The target is a metallophosphoesterase from a candidate division NC10 bacterium.

Target sequence: MHRSEPDVETLFVGDVQGCALELQDLLEAARFDPSRHRLAFCGDLINRGPDSAGVLTLARRLHAMVVLGNHEVSLLAGKKTPSLDALREQLGESLPYWLRWLETLPLFVREDGFILVHAGIAPGKRPEECTREELTEIRMVDGRPWFESWRGPETVIFGHWAQRGKVDRPLCKGLDTGCVYGGRLTGLWWPRLEWVSVPARRRWFTKGEAAAR

Starting binder: MSVDVSGRPLEEVTEEELQGLSYKEALQAILAFQPAQFAAGNTDDEALSQEVIDGMRRWFEAQRRKAQ

Predicted structure:
């Protein structure tokens, strides 16, 4: 029996990568209300952009559902890059708190109707059967996008693949529209499947810059 | 105590003051609060989130009343 009230709606958000200003722009554009709505991120909240600490704070204080992206996995593994080292310095005395929180986050979340994951699901596998690398890094398998093999029943909501951008297939929704690279920050309302996006305020990162730090 | 851009507790911020804030100003005011809670290892994350939930609920209510 269907009621007139909708189910609690979730705003899924693509790769933020430290773009805290664009995240606020997106929440405004979506009219996100934390007293009525859930917030969820498909990972890669941190690194490369100007304010990873701000993004972490927003995600935490807005009670967001978060899966780990490859940048969070790298931070937890102790990887040393100029941008991750700068993030560690920015967090300073709060770094242990954030590491403990990130360690609690899953590689995927499955709820009624959706699977949230950073990168995708290996063809022929269930998310539980995938490696961490598959869940956080996958793009192409045997010359094809991983999502061409997905048959449901859940809709997979994912990011990671900035060069491909938005994916809008019946059972696969790709949200990484390259915000940190000067593209857009993209969200998706679930279950009503309404897209919302805002432009990046500038090109925050160029891949060659990571090597120079 | 994280809602007030002037440092006042949330309950001291009037509806008229909330009506004067944009969405992002309200969000920033509610979030601007307390880096010390994370640095000191404070782990009452539900209370931290509840402050944001309550503050934004009040802001949305204030905007609806402003529109009337």
């Amino acid at each position: 029996m269907h009621r007139s009230e909708p189910d609690v709606e979730t705003l899924f958000v693509g790769d933020v990568q430290g773009c805290a200003l664009e995240l606020q722009d997106l929440l405004e554009a979506a009219r996100f209300d934390p007293s009525r709505h859930r917030l969820a991120f498909c990972g890669d909240l941190i690194n490369r952009g100007p304010d990873s600490a701000g993004v972490l704070t927003l995600a935490r204080r807005l009670h967001a559902m978060v899966v780990l992206g490859n940048h969070e996995v790298s931070l937890l593994a102790g990887k040393k890059t100029p941008s991750l080292d700068a993030l560690r310095e920015q967090l300073g005395e709060s770094l242990p708190y954030w590491l403990r929180w990130l360690e609690t986050l899953p590689l995927f979340v499955r709820e009624d109707g959706f699977i949230l994951v950073h990168a995708g699901i290996a063809p022929g596998k269930r998310p539980e059967e995938c490696t961490r690398e598959e869940l956080t890094e996958i793009r192409m398998v045997d010359g094809r996008p991983w999502f061409e093999s997905w048959r449901g029943p859940e809709t997979v909501i994912f990011g990671h693949w900035a060069q491909r951008g938005k994916v809008d297939r019946p059972l696969c929704k790709g949200l990484d529209t390259g915000c940190v690279y000067g593209g857009r920050l993209t969200g998706l309302w679930w279950p009503r499947l309404e897209w919302v996006s805002v432009p990046a305020r500038r090109r925050w990162f160029t891949k060659g810059e990571a090597a120079a730090r | 105590m994280s809602v007030d851009v002037s440092g006042r507790p949330l309950e001291e911020v009037t509806e008229e003051e909330l009506q004067g804030l944009s969405y992002k100003e309200a969000l920033q005011a509610i979030l601007a609060f307390q880096p010390a809670q994370f640095a000191a290892g404070n782990t009452d994350d539900e209370a931290l989130s509840q402050e944001v939930i309550d503050g934004m609920r009040r802001w949305f209510e204030a905007q609806r009343r402003k529109a009337q």

All structures and binding effects here are computed predictions, not laboratory measurements.

Q: Can the Ser2Phe, Lys24Arg, Ser49Thr mutant out-bind the incumbent, currently the starting design? Binder Ser2 has no lasting contact, Lys24 (helix 2) salt-bridges target Asp25 and Glu28, and Ser49 (helix 3) hydrogen-bonds to target Arg60's backbone.

A: No, it is predicted to tie, so the incumbent stays. Arg24 keeps the Asp25 bridge and Thr49 rests against target His63. Retaining the positive charge probably suits that acidic patch.

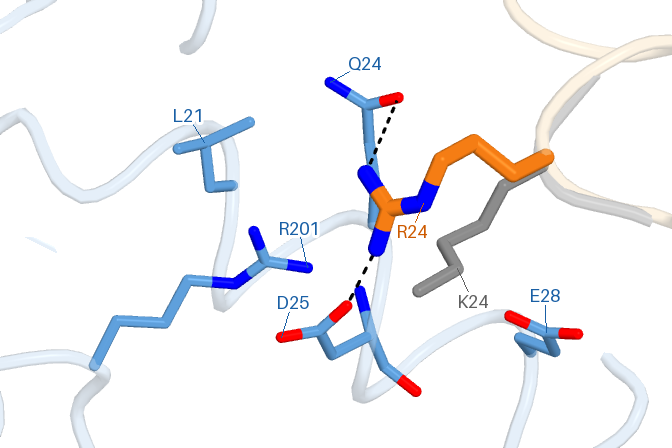
Lys24Arg near target Gln24, Asp25 and Glu28, with the old side chain gray, the new orange and target residues blue. Here and below, any dashes link polar atoms that lie close in one sampled model; a bond that most other predictions lack is treated as absent in the text.

Q: Do Tyr23Leu, Leu31Trp and Ile53Trp make the binder stick better? Tyr23 (helix 2) lies against target Leu27, Glu28 and Phe32, hydrogen-bonding to Phe32's backbone. Leu31 touches target Leu58 and Arg61; Ile53 (helix 3), target Pro34 and Ser35.

A: No, predicted binding is far worse, and no reliable pose emerges. Losing the tyrosine or crowding in two tryptophans could each be responsible.

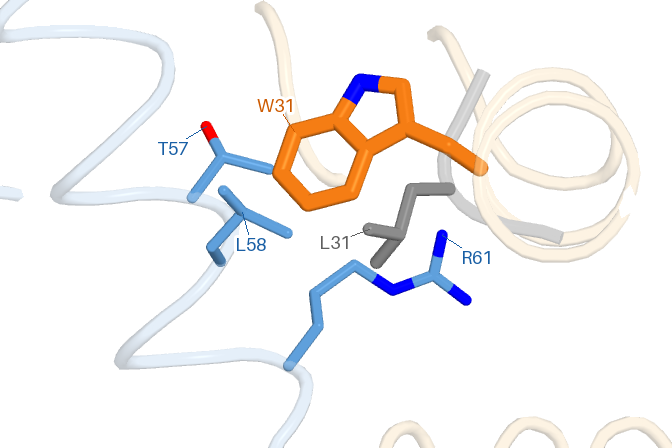
Leu31Trp, overlaid on the earlier pose, near target Thr57, Leu58 and Arg61.

Q: Is binding better after Ala39Arg, Asn42Asp and Leu48Glu, or not? Ala39 grazes target Glu93 and Ser94, loop residue Asn42 has no regular partner, and Leu48 makes a backbone hydrogen bond with target Arg61.

A: Not better; essentially unchanged in the model. Glu48 keeps that bond and leans on Arg61, but none of the new charges forms a salt bridge, which may explain the tie.

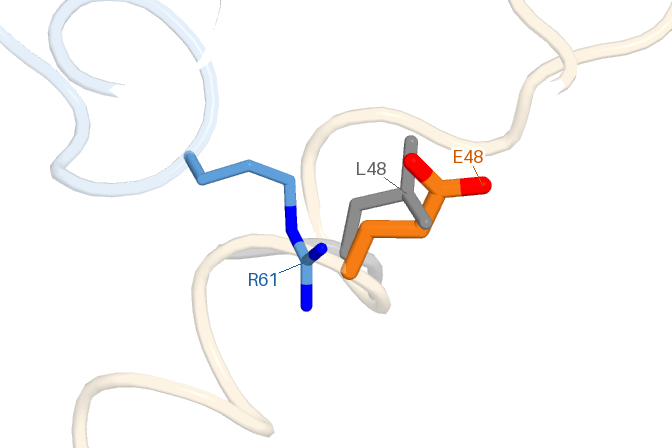
Leu48Glu beside target Arg61.

Q: What is the net effect of Asp45Glu and Ile53Pro? Asp45 (helix 3) salt-bridges target Arg60 and hydrogen-bonds to target Tyr97; Ile53 covers target Pro34 and Ser35.

A: No net effect is predicted. Glu45 retains the bridge and Pro53 still touches Pro34. Several hydrogen bonds disappear while binder Leu31 gains one, suggesting some slack here.

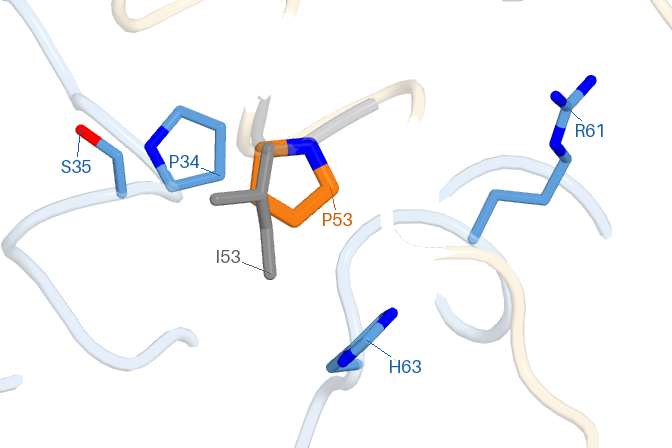
Ile53Pro near target Pro34, Ser35 and His63.

Q: Can the Leu48Arg, Ile53Asn mutant beat the incumbent? Leu48 bonds through its backbone to target Arg61, and Ile53 sits on target Pro34 and Ser35.

A: No, it falls short in the prediction. Arg48 puts a positive charge beside Arg61, and polar Asn53 keeps only Pro34. Repulsion and poorer nonpolar packing are both plausible causes.

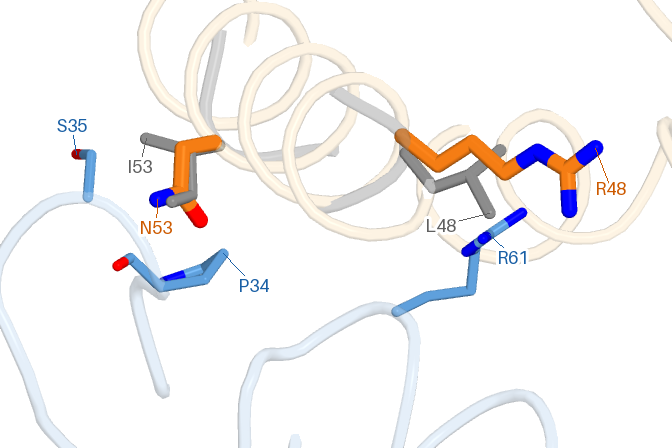
Ile53Asn and Leu48Arg with target Pro34, Ser35 and Arg61.

Q: Do Ile53Val and Phe60Leu help the binder hold on? Ile53 meets target Pro34 and Ser35, while Phe60 (helix 3) spans the target loop of Arg31, Phe32 and Asp33.

A: No, they weaken predicted binding. Val53 keeps both partners, but Leu60 reaches only Asp33. The lost coverage of the broad ring is the likelier cause.

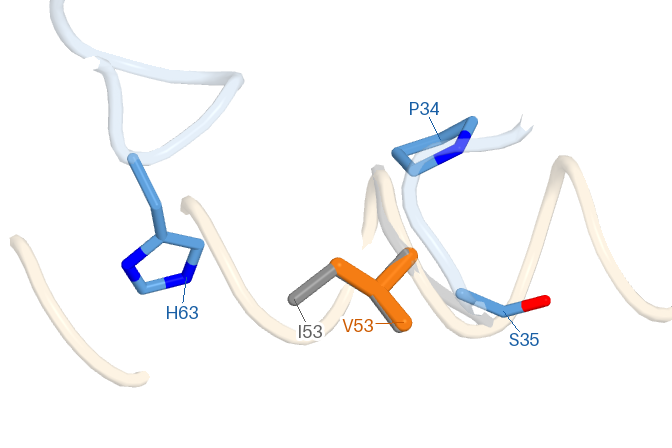
Ile53Val near target Pro34, Ser35 and His63.

Q: Does binding improve with Phe38Trp, Asn42Pro and Ser49Val, or not? Phe38 (helix 2) nestles against target Arg61, Tyr97 and Trp98. Asn42 is unpartnered, and Ser49 bonds to target Arg60's backbone.

A: It does not; the prediction is about level. On the target, Trp38 trades Tyr97 for Arg60, Pro42 picks up Tyr97, and Val49 touches Arg61 and His63. New packing may offset the lost hydrogen bond.

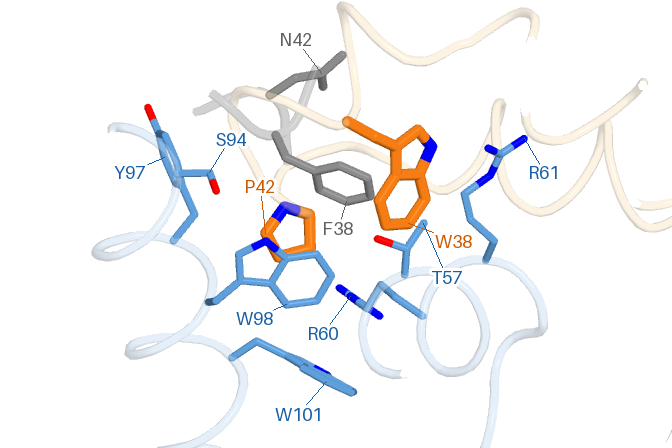
Phe38Trp and Asn42Pro among target Arg60, Arg61, Tyr97 and Trp98.

Q: What do Ile30Met and Gln34Asp, both in helix 2, do to binding overall? Ile30 makes a backbone hydrogen bond with target Arg61, and Gln34 has no lasting contact.

A: They bring a predicted net gain, and this mutant becomes the incumbent. Neither new residue holds a contact, but binder Asp45 now bridges Arg61 too, and Ser49 settles against it. The benefit may be indirect and cannot be assigned to either swap.

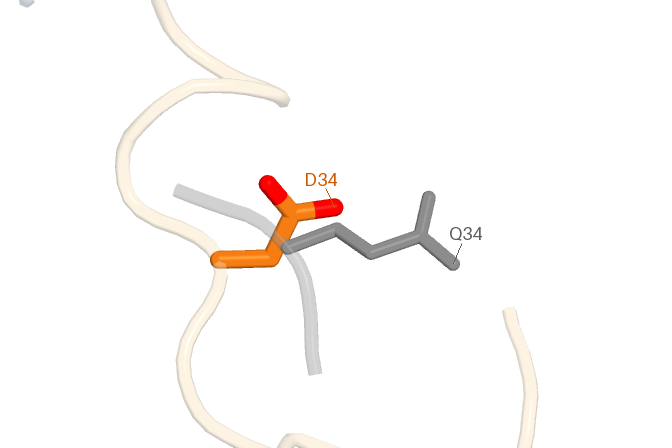
Gln34Asp, with no target residue near enough to draw.

Q: Can the Lys24Ile, Glu46Arg, Val52Leu mutant out-bind the incumbent? Lys24 pairs with target Asp25 and Glu28. In helix 3, Glu46 brushes target His63, and Val52 brushes target Arg61 and Leu62.

A: No, it is predicted to fall short. Leu52 packs more fully and Arg46 stays marginal, but Ile24 cannot form salt bridges. That probably matters most, since arginine was tolerated at 24.

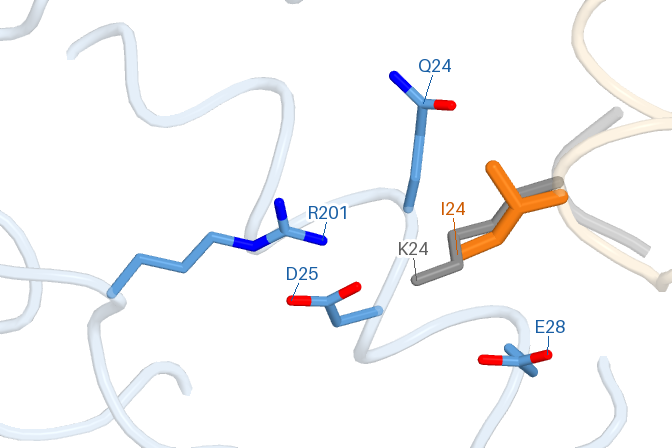
Lys24Ile facing target Gln24, Asp25 and Glu28.

Q: Would Asp4Ser, Gly20Ala and Val52Ala make the binder stick better? Asp4 (loop) and Gly20 (helix 1) have no regular partners; Val52 grazes target Arg61 and Leu62.

A: No, modelled binding stays roughly where it was. Ser4 and Ala20 remain unengaged, and Ala52 just reaches Arg61. Binder Asp45 loses its Arg61 bridge at no evident cost. Position 52 seems to contribute little.

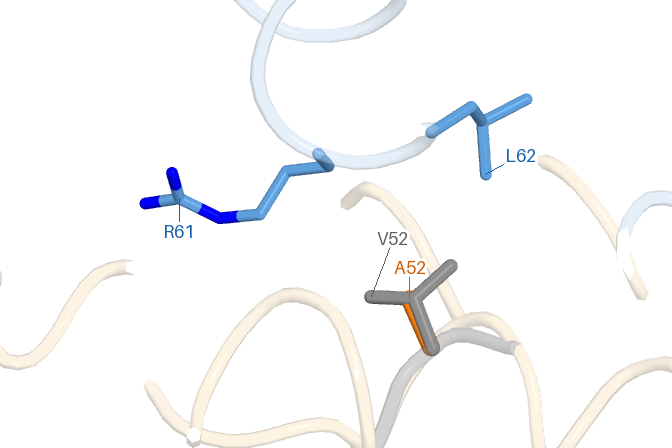
Val52Ala near target Arg61 and Leu62.

Q: Is binding better after Tyr23Leu, Ile53Thr and Phe60Leu, or not? Tyr23 touches target Leu27 and Glu28 and bonds to Phe32's backbone. Ile53 contacts target Pro34, Ser35 and His63; Phe60, target Arg31 through Asp33.

A: It is predicted to be far worse, with no trustworthy pose. Both aromatic rings around target Phe32 are gone, probably stripping a central patch of support, though Thr53 may contribute.

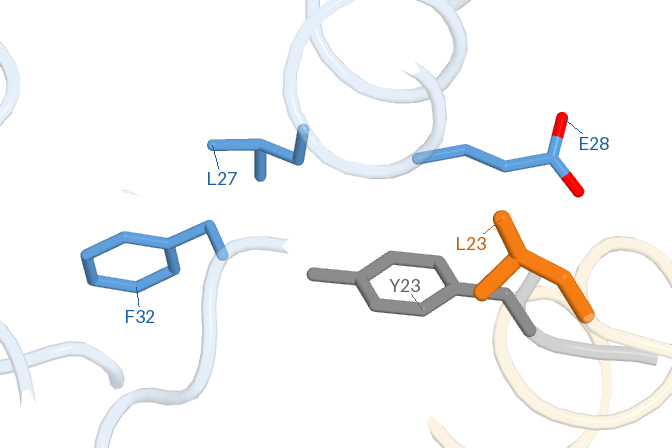
Tyr23Leu, overlaid on the earlier pose, with target Leu27, Glu28 and Phe32.

Q: What is the net effect of Leu27Ile, Asp45His and Arg57Gln? Binder Leu27 (helix 2) touches target Leu58, Asp45 bridges target Arg60 and Arg61, and Arg57 (helix 3) lies on target Ser35.

A: The model shows essentially none. Ile27 only skims Leu58, Gln57 keeps Ser35, and His45 hydrogen-bonds to Arg61. Binder Glu46 takes over the Arg60 bridge, perhaps compensating.

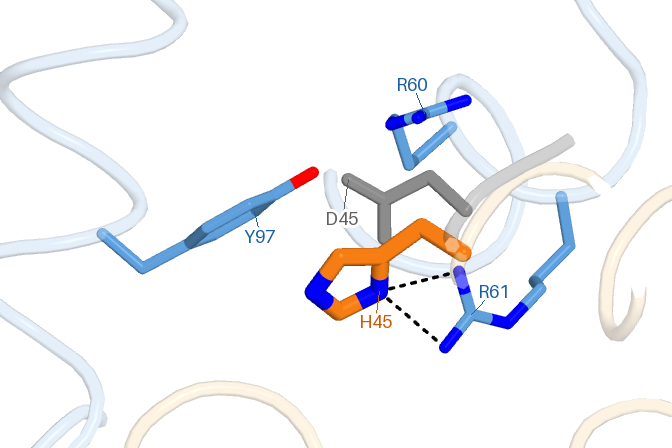
Asp45His with target Arg60, Arg61 and Tyr97.

Q: Can the Leu48Ser, Ser49Asn, Phe60Thr mutant outdo the incumbent? Leu48 rests on target Arg61. Ser49 bonds to target Arg60's backbone and touches Arg61 and His63. Phe60 covers target Arg31 through Asp33.

A: No, it falls far short in the prediction. Ser48 and Asn49 both hydrogen-bond to Arg61, but Thr60 scarcely reaches Asp33, and contacts from binder Leu27 and Asp45 slip. The new bonds apparently cannot replace the lost packing.

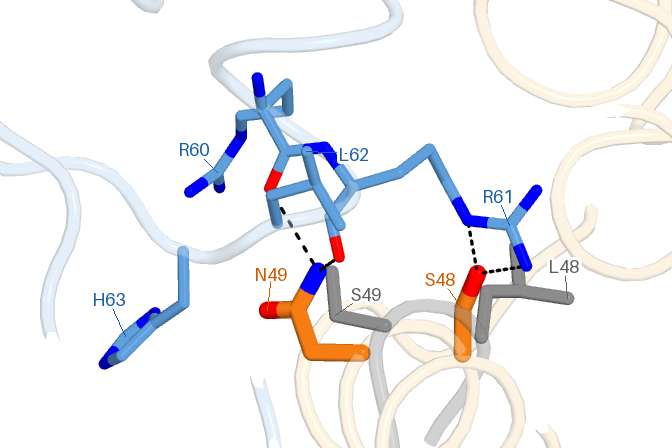
Ser49Asn and Leu48Ser near target Arg60, Arg61 and His63.

Q: Do Gly20Ala, Pro35Arg and Gln50Ser tighten the binder's grip? They lie in helices 1, 2 and 3 respectively, and none of the old residues holds a target contact.

A: Yes, predicted binding improves, making this the incumbent. The new residues hold no contacts either, but binder Asp34 now meets target Arg61 as Leu31 and Phe38 leave it. Replacing glycine and proline may steady the helices, although Gly20Ala also appeared in a tie. The contacts do not settle the cause.

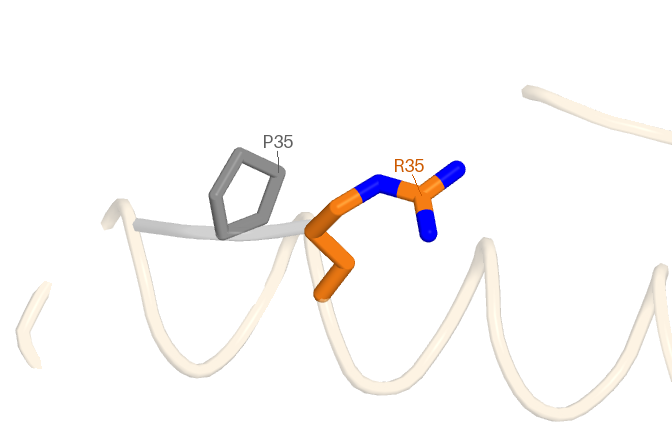
Pro35Arg, with the old binder overlaid on the new pose and no target residue near enough to draw.

Q: Is binding stronger with Asp4Ser, Glu11Arg and Phe33Trp, or not? Binder loop residues Asp4 and Glu11 and helix 2's Phe33 all lack lasting target contacts.

A: Not stronger; about the same by prediction. The replacements also stay unengaged, which probably explains why.

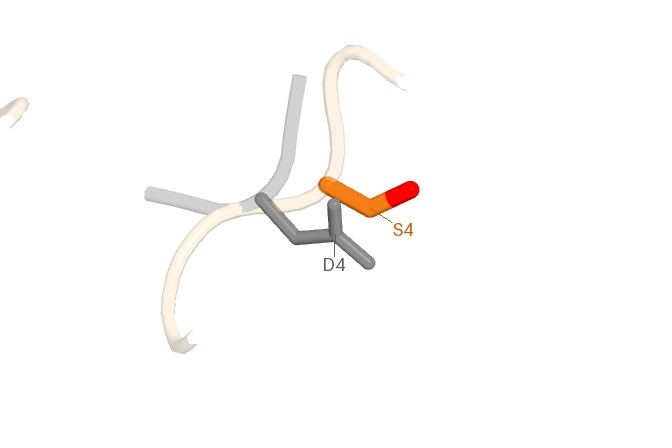
Asp4Ser, with no target residue close enough to show.

Q: What net change follows from Asp45Glu and Leu48Glu? Asp45 bridges target Arg60 and Arg61 and hydrogen-bonds to Tyr97, while Leu48 leans on Arg61.

A: A net loss in predicted binding. Glu45 keeps the Arg60 bridge but loses the Tyr97 bond, and Glu48 takes over the Arg61 bridge. Each swap appeared in an earlier tie, so perhaps together they crowd negative charge near binder Asp34.

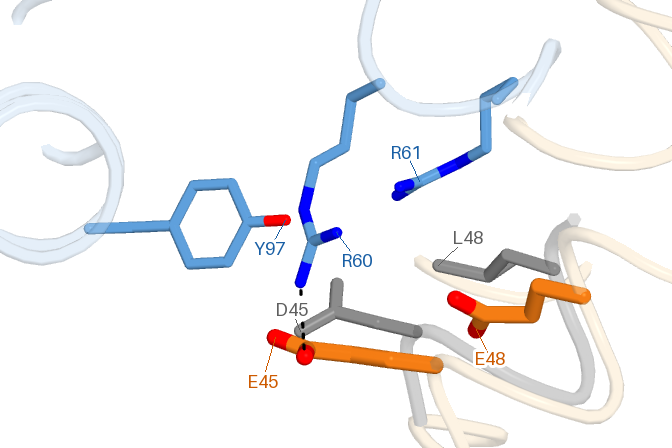
Asp45Glu and Leu48Glu with target Arg60, Arg61 and Tyr97.

Q: Can the Tyr23Ile, Arg57Lys mutant out-bind the incumbent? Tyr23 fits against target Leu27, Glu28 and Phe32, bonding to Phe32's backbone; Arg57 touches target Ser35.

A: No, it is expected to bind less well. Lys57 keeps Ser35, but Ile23 touches only target Glu28 and Arg31. Losing the ring and its hydrogen bond is the likely cause, as every Tyr23 replacement accompanies a decline.

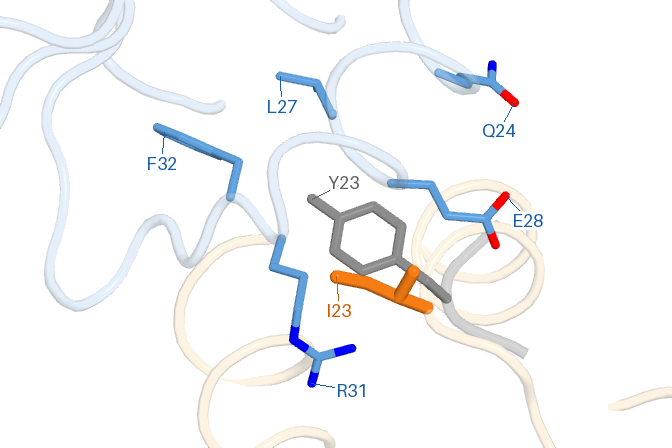
Tyr23Ile near target Leu27, Glu28, Arg31 and Phe32.

Q: Do Phe38Tyr and Asp45Thr make the binder stick better? Phe38 now lies against target Ser94 and Tyr97, and Asp45 engages target Arg60, Arg61 and Tyr97.

A: No, computed binding hardly moves. Tyr38 only grazes Arg61, and Thr45 touches Arg60 without a salt bridge. These reduced contacts do not explain the tie, but suggest that Asp45 is replaceable.

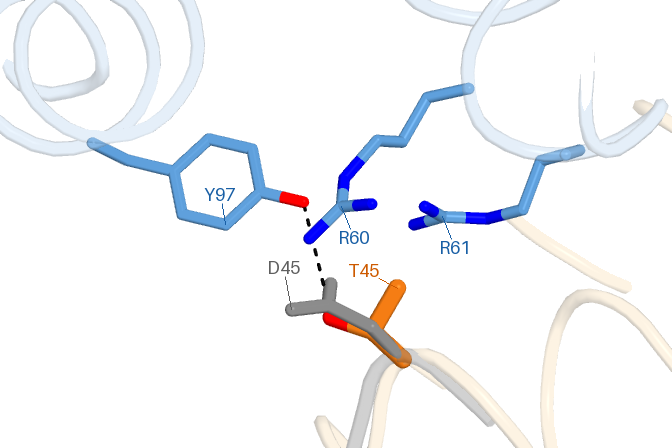
Asp45Thr near target Arg60, Arg61 and Tyr97.

The best design carries forward Gly20Ala, Ile30Met, Gln34Asp, Pro35Arg and Gln50Ser. It is predicted to bind far better than the start, with a confidently modelled interface.

Final binder: MSVDVSGRPLEEVTEEELQALSYKEALQAMLAFDRAQFAAGNTDDEALSSEVIDGMRRWFEAQRRKAQ

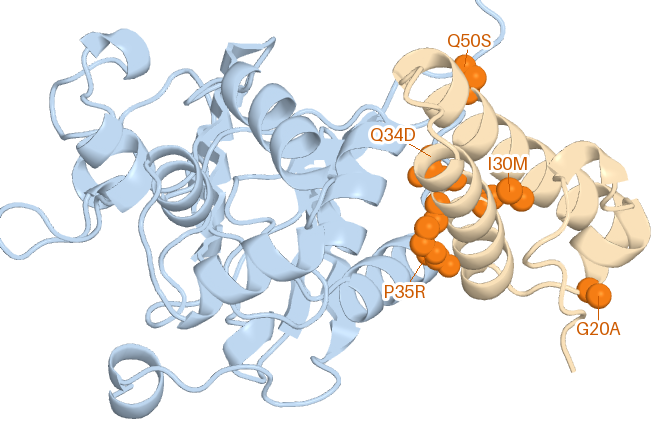
The final complex, with the target pale blue, the binder pale orange and changed side chains as orange spheres.

The predictions favor two aromatic anchors around target Phe32: tyrosine at binder position 23, for packing and a hydrogen bond to the target backbone, and phenylalanine at 60, to cover the loop. They also favor a positive residue at 24, facing target Asp25 and Glu28, and nonpolar side chains at 27 and 31 against target Leu58 and at 53 and 56 against target Pro34.

Near target Arg60 and Arg61, the best design uses aspartates at 34 and 45 for salt bridges and leucine at 48 for packing, though 38, 45, 49 and 52 tolerate some change. Positions with little direct contact deserve attention too, since both predicted gains come largely from swaps there.

The predictions argue against replacing either aromatic anchor or removing the charge at 24. More tentatively, they disfavor arginine at 48, paired glutamates at 45 and 48, and polar or very bulky residues at 53.